Designing a minibinder against DNA-directed RNA polymerase subunit Rpo4

Rpo4 target sequence: MIGKKIVSQENLSLFELKQVLSERNKEGELSYEQQAAFDYSKKFAKVSPSKGEKLLKDLKAIEGLDDDFITKAIDILPTDLDTAKLIAYRTNPNLDDEKLKKVVELTSKHAK

Starting binder sequence: SPPSLASLGTPEDREDFRIASSLIEAFINDVRLNGAAAIDEVVYEASLRMLRRFFGERRARELEEFVREIRRQ

Predicted starting complex, target first:
């Protein structure tokens, strides 16, 4: 069922995908599918590589966040608790409000 | 269940798998959030090609059914 997770749980956030494909493109032509991924990541990544790396590090320091939640939080940059709860519902529905507030504190700084 | 990164072999194969997985997941999430208007035909075709290559024909058919269902809405 496509409505369930059909791919790996070790997915890159959009800023990471952009960076990996940028490095590859310096070495040669991307495949058709890789070019589509690169174009998509350029259009939708909300953070620069340096800001994204810092945000990733800060989010990983919060105990109990899984990687799938962190990836989506970086891609979405929730600015309120309700949005962060929606992200958590699909990945870690038992994540408490205290941790989600810490997440929003971090992600909202980058949402401007 | 989907193959893990550890089962793929070379570091380059693992990176290619991770790129594919990341695009496919991002596409599915965008379409879930924004509906049929979010379907970029180039990204959809790339996602299908990557699914066939890394996850097999069954998974590609599942994505086709998902898109078909979204378009009915």
């Amino acid at each position: 069922m496509i409505g369930k997770k059909i791919v790996s749980q070790e997915n890159l956030s959009l800023f990471e995908l952009k960076q990996v494909l940028s490095e590859r493109n310096k070495e040669g032509e991307l495949s058709y599918e890789q070019q589509a991924a690169f174009d998509y990541s350029k259009k939708f990544a909300k953070v620069s590589p340096s800001k994204g790396e810092k945000l990733l590090k800060d989010l990983k320091a919060i105990e109990g966040l899984d990687d799938d939640f962190i990836t989506k939080a970086i891609d979405i940059l929730p600015t309120d608790l309700d949005t962060a709860k929606l992200i958590a519902y699909r990945t870690n529905p038992n994540l408490d409000d205290e941790k989600l507030k810490k997440v929003v504190e971090l992600t909202s700084k980058h949402a401007k | 269940s989907p193959p893990s990164l550890a089962s793929l072999g070379t570091p380059e194969d693992r990176e290619d798998f991770r790129i594919a997985s990341s695009l496919i997941e991002a596409f599915i999430n965008d379409v879930r959030l924004n509906g049929a208007a979010a379907i970029d035909e180039v990204v959809y075709e790339a996602s299908l090609r990557m699914l066939r290559r890394f996850f097999g024909e069954r998974r590609a058919r599942e994505l086709e059914e998902f898109v078909r269902e979204i378009r009915r809405q």

All structures and outcomes here come from computation, with nothing measured in the laboratory.

Round 1. Q: Binder S21, in helix 2, rests against target V7 and hydrogen-bonds to target N11. What does S21A do? A: The substitution is predicted to be tolerated, and the starting design remains the reference, meaning the best design so far, on which each round builds. Alanine keeps the V7 contact but loses the hydrogen bond, suggesting that this bond is dispensable.

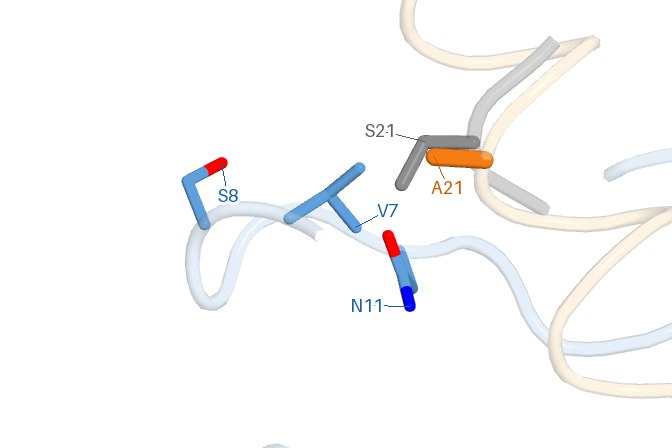
S21A with target V7, S8 and N11, showing the old side chain in gray, the new one in orange and target residues in blue. The close-ups each come from a single predicted structure, whose polar contacts are dashed; a bond that most other predictions lack is treated as absent in the text.

Round 2. Q: Binder E12, in helix 2, only grazes target R24. What happens when E12R reverses its charge? A: Predicted affinity increases greatly, and E12R enters the reference. The arginine lies against R24 despite their like charges, the binder shifts on the target, and binder E25 meets target K72. Charge alone would argue against this substitution, so the gain may come from the added packing or the shifted pose.

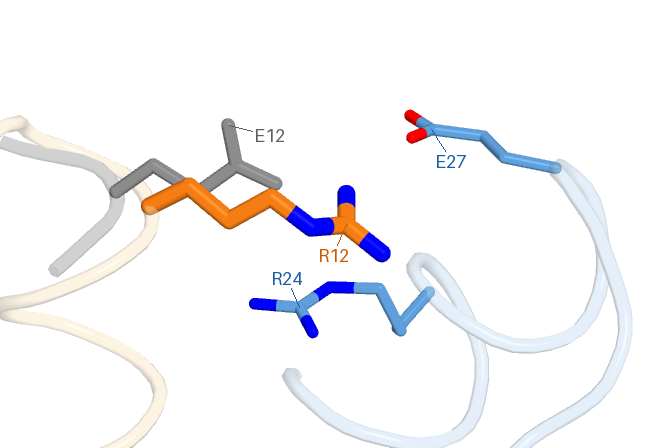
E12R with target R24 and E27.

Round 3. Q: Binder V42, in helix 3, lightly brushes target Y32 and A36. How does V42R fare? A: Predicted affinity is about the same, so the reference stands. The arginine contacts A36 and forms a salt bridge with target D39. The cost of immobilizing a long, well-hydrated side chain may cancel what the bridge provides.

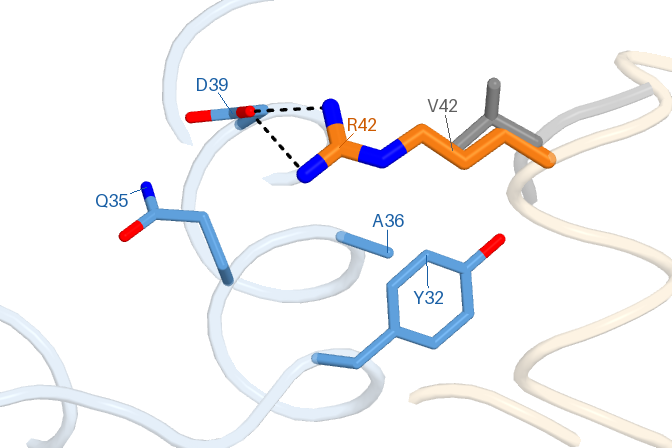
V42R with target Y32, Q35, A36 and D39.

Round 4. Q: Binder E15, in helix 2, touches target V20 and forms a salt bridge with target R24. What follows from E15K? A: The variant is a poorer predicted binder and is set aside. Lysine finds no lasting contact with the target. It is probably repelled by R24, which would account for losing the packing along with the bridge.

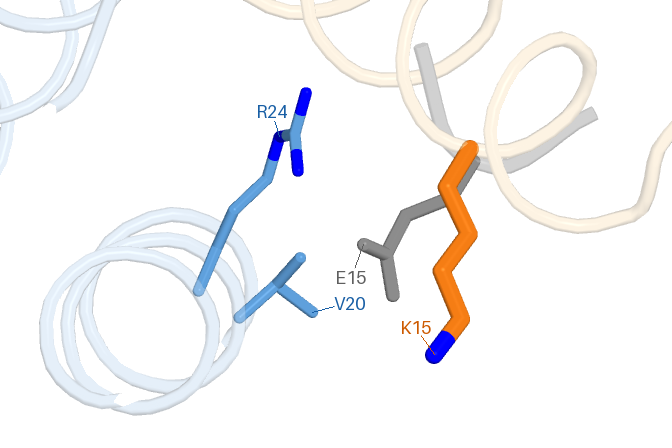
E15K with target V20 and R24.

Round 5. Q: Binder A46, in helix 3, sits against target E33. What is the effect of A46Y? A: By the model, this design is far less likely to bind, and alanine stays. Tyrosine still touches E33, but the binder moves, gaining some contacts while binder R18 loses its packing with target E10 and binder M50 leaves target Q34. The ring probably needs more room than this position offers.

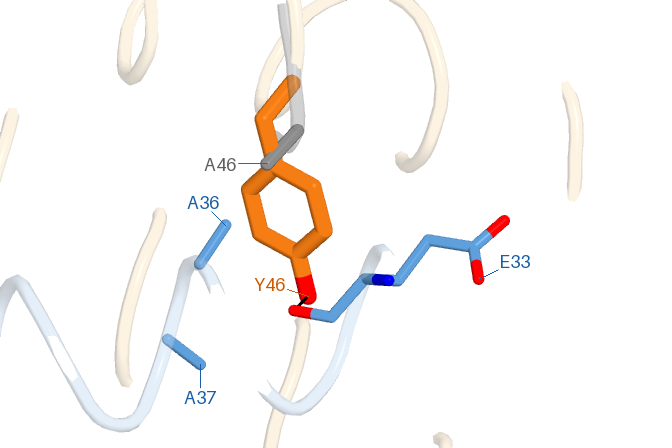
A46Y with target E33, A36 and A37.

Round 6. Q: Binder F55, in helix 3, has no consistent target contact in the reference. Does F55L matter? A: It is predicted to be tolerated, without displacing the reference. Leucine reaches target V7, as does binder S21, while binder E25 trades target K72 for K5 and binder R18 loses packing with target E10. The gains and losses may simply balance.

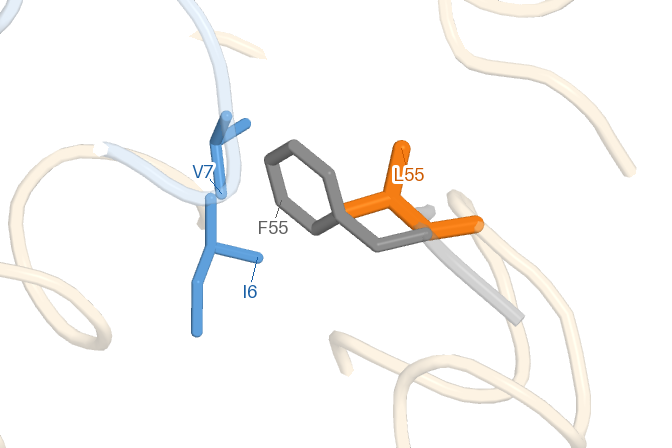
F55L with target I6 and V7.

Round 7. Q: Neither binder S4, in a loop, nor binder F55, in helix 3, stays in touch with the target. What do S4A and F55V do together? A: Predicted affinity hardly moves, and neither is kept. The alanine finds no regular partner, while the valine meets target V7 as leucine does in round 6. Both rounds suggest some freedom in the size of the hydrophobic residue at binder position 55.

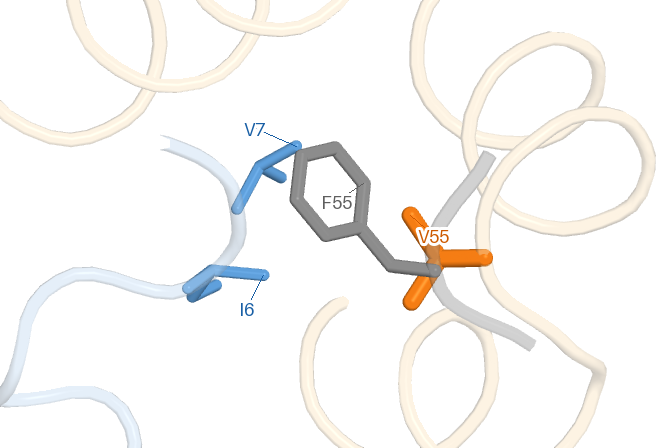
F55V with target I6 and V7.

Round 8. Q: Binder R18, in helix 2, hydrogen-bonds to the backbone of target E10 and lies along target E10 and L12. How does R18F compare? A: Predicted affinity decreases, so arginine is retained. Phenylalanine touches E10 but loses L12 and the hydrogen bond. This target loop seems to favor a side chain that combines a long nonpolar stem with a tip able to donate to a backbone carbonyl.

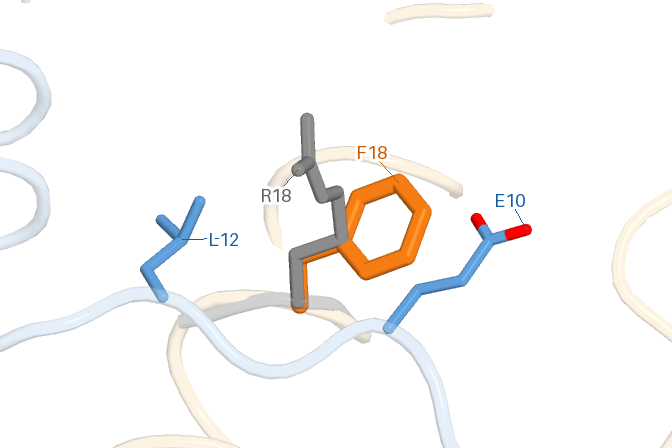
R18F with target E10 and L12.

Round 9. Q: In the reference, binder S21 in helix 2 hydrogen-bonds to target N11. What comes of S21M? A: The substitution is predicted to be damaging and is dropped. Methionine only skims target I6 and N11. Because alanine also gives up the hydrogen bond with little effect in round 1, bulk is the likelier problem.

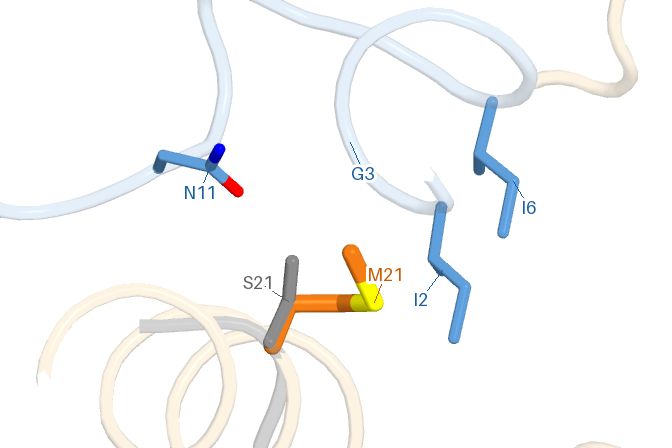
S21M with target I2, G3, I6 and N11.

Round 10. Q: Binder P2, in the N-terminal loop, has no stable target partner in the reference. What does the added charge of P2E do? A: By the model, the variant is about as likely to bind, and the reference is unchanged. Glutamate finds no partner either, so its charge probably faces solvent.

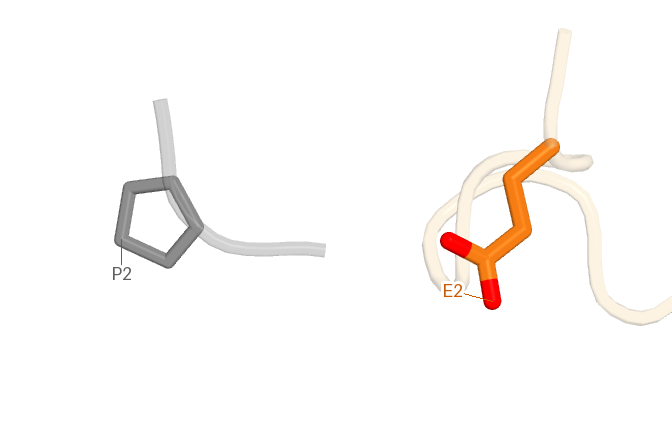
P2E with the old binder overlaid on the new pose and no target residue near enough to draw.

Round 11. Q: Binder I28, in helix 2, contacts target I2, and binder R59, in helix 4, grazes target M1, I2 and K4. How do I28V and R59A fare together? A: The pair is predicted to be tolerated but is not carried forward. Neither shorter side chain holds a target contact, which suggests that these contacts with the target's N-terminus contribute little.

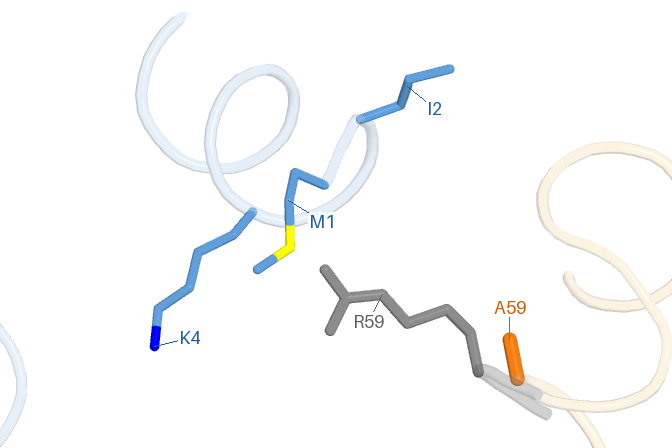
R59A with target M1, I2 and K4.

Round 12. Q: Binder M50, in helix 3, lies across target E33 and Q34. What happens with M50S? A: The result is a comparable predicted binder, and methionine stays. Serine scarcely reaches E33, and binder R49 loses its salt bridge to that residue. New contacts from binder L5, F17 and S21 to target E10, S8 and V7, respectively, may compensate.

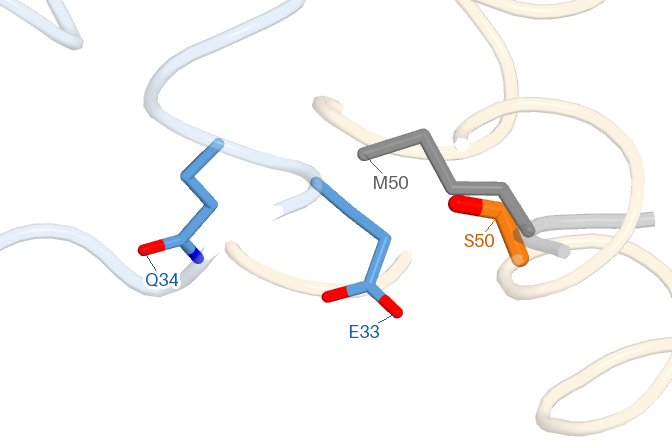
M50S with target E33 and Q34.

Round 13. Q: Binder P2 sits in its loop without a persistent target contact. What is the effect of P2A? A: Predicted affinity is essentially unchanged, and the reference keeps proline. Alanine does not engage the target either. Taken with P2E, this suggests that the interface does not depend on proline's rigidity here.

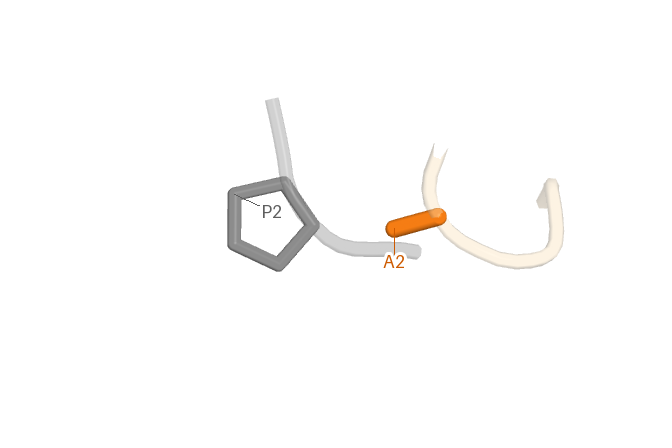
P2A with the old binder overlaid on the new pose and no target residue within drawing range.

Round 14. Q: Binder S22, in helix 2, hydrogen-bonds to the backbone of target L12 and nestles against target L12 and L17. What does S22G do? A: The design is less likely to bind, by the model, and is discarded. Glycine loses the hydrogen bond and hardly reaches either leucine, while binder R18 and S21 lose their hydrogen bonds to target E10 and N11. Serine may hold this stretch against the target loop, and glycine may also loosen the helix.

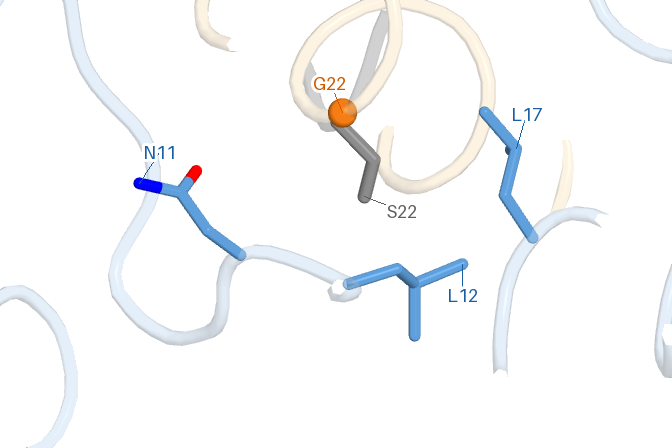
S22G with target N11, L12 and L17.

Round 15. Q: In helix 2, binder N29 touches and hydrogen-bonds to target K72, while binder D30 brushes target Y40. What follows when N29D and D30N move the negative charge by one position? A: Predicted affinity increases, and both substitutions join the reference. The new aspartate forms a salt bridge with K72, and the new asparagine hydrogen-bonds to Y40. Binder A26 also gains contacts with target L14 and Y40. Placing the acid beside a lysine and the amide beside a tyrosine plausibly suits both partners, but neither substitution can be credited alone.

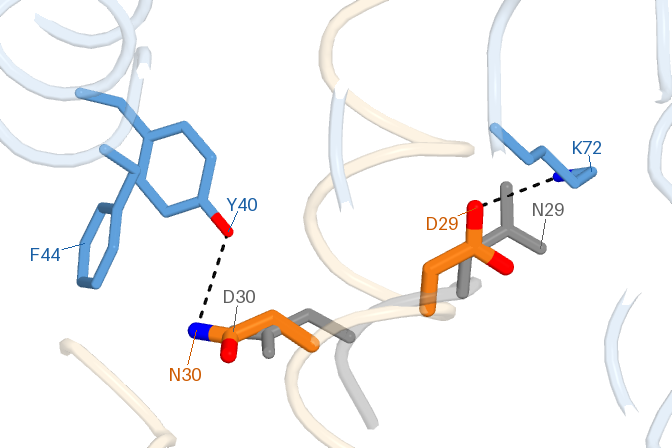
N29D and D30N with target Y40, F44 and K72.

Round 16. Q: Binder V43, in helix 3, leans on target Y40. How does V43A fare? A: The substitution is predicted to be advantageous and becomes part of the reference. Alanine still touches Y40. Binder D40 now also meets that tyrosine and forms a salt bridge with target K43, while binder V42 reaches target A36. The smaller side chain probably lets its neighbors settle closer, outweighing losses such as the hydrogen bond from the binder A26 backbone to target Y40.

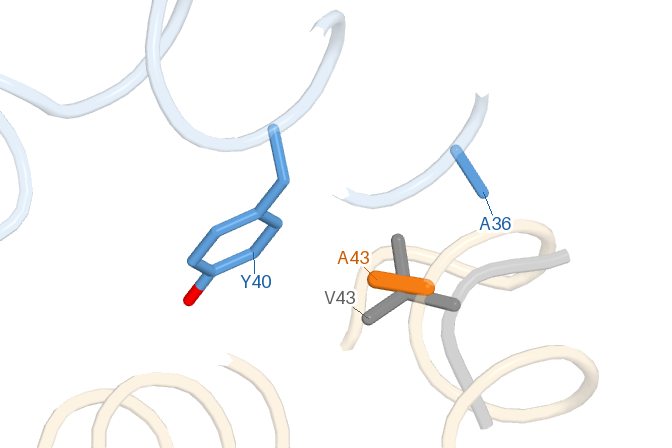
V43A with target A36 and Y40.

Round 17. Q: Binder S22, in helix 2, still contacts target L12 and L17 and hydrogen-bonds to the L12 backbone. What comes of S22F? A: The variant is a far poorer predicted binder, so serine remains. The ring touches target E10, N11, L12 and L17 but cannot make the hydrogen bond, and binder R18 loses its hold on E10 and L12. Glycine and phenylalanine both forfeit the backbone hydrogen bonds from binder positions 18 and 22, a likely shared cause, and crowding may add to the penalty here.

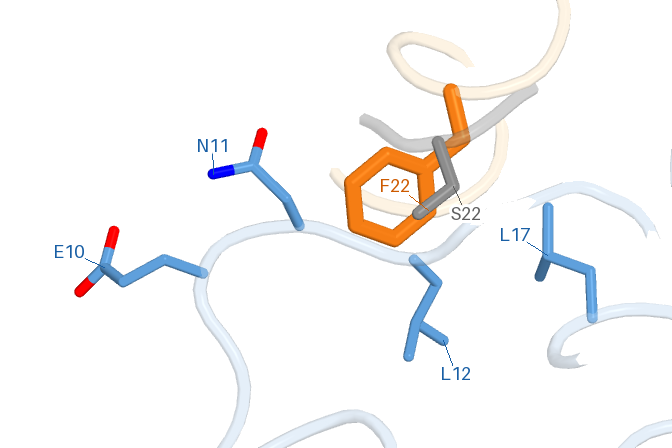
S22F with target E10, N11, L12 and L17.

Round 18. Q: Binder E45, in helix 3, makes only glancing contact with target Y32. What does E45D do? A: Predicted affinity stays about level, and the reference stands. Aspartate hydrogen-bonds to Y32, but binder R49 loses its salt bridge with target E33 and binder M50 parts from target Q34. These losses may offset the new bond.

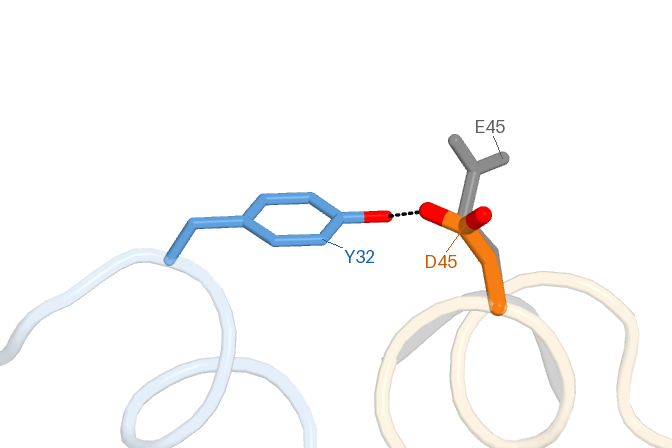
E45D with target Y32.

The best design overall is the reference from round 16, which carries E12R, N29D, D30N and V43A. It is a far better predicted binder than the starting design, and its interface is modelled with confidence.

Final binder sequence: SPPSLASLGTPRDREDFRIASSLIEAFIDNVRLNGAAAIDEVAYEASLRMLRRFFGERRARELEEFVREIRRQ

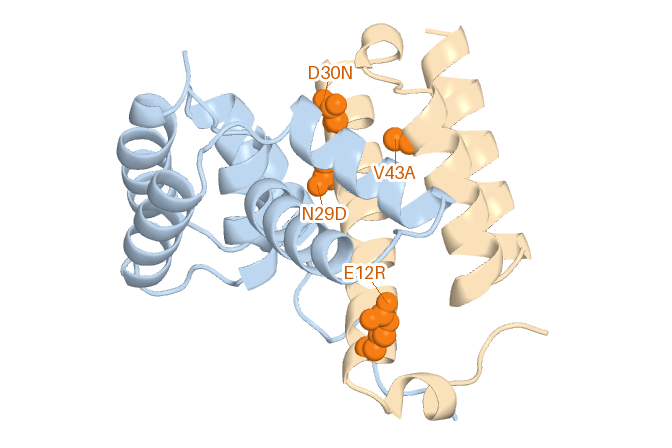
The whole final complex, with the target in pale blue, the binder in pale orange and the side chains that differ from the start as orange spheres.

What does Rpo4 want from a binder? The predictions favor an interface carried by binder helices 2 and 3. Along the target loop from E10 to L12, they favor binder R18 and S22, both hydrogen-bonded to the target backbone, with a small serine or alanine at binder position 21. Binder I19 covers target L17, V20 and L21, and binder L23 meets target A37 and Y40, although no round tests these two hydrophobic residues.

Around this center, the predictions favor an acid at binder position 15 to pair with target R24. They also favor arginine over glutamate at binder position 12, a preference that charge does not explain. Binder D29 and N30 are favored as a pair, facing target K72 and Y40. On helix 3, they favor alanine at binder positions 43 and 46, probably because it allows a close approach to target Y40 and E33.

The predictions argue against bulky side chains at binder positions 21, 22 and 46, glycine at 22, lysine at 15 and phenylalanine at 18. The substitutions tried at binder positions 2, 4, 28, 42, 45, 50, 55 and 59 leave predicted affinity about the same, even when they add a salt bridge or hydrogen bond, so a new contact is best judged together with what happens to its neighbors.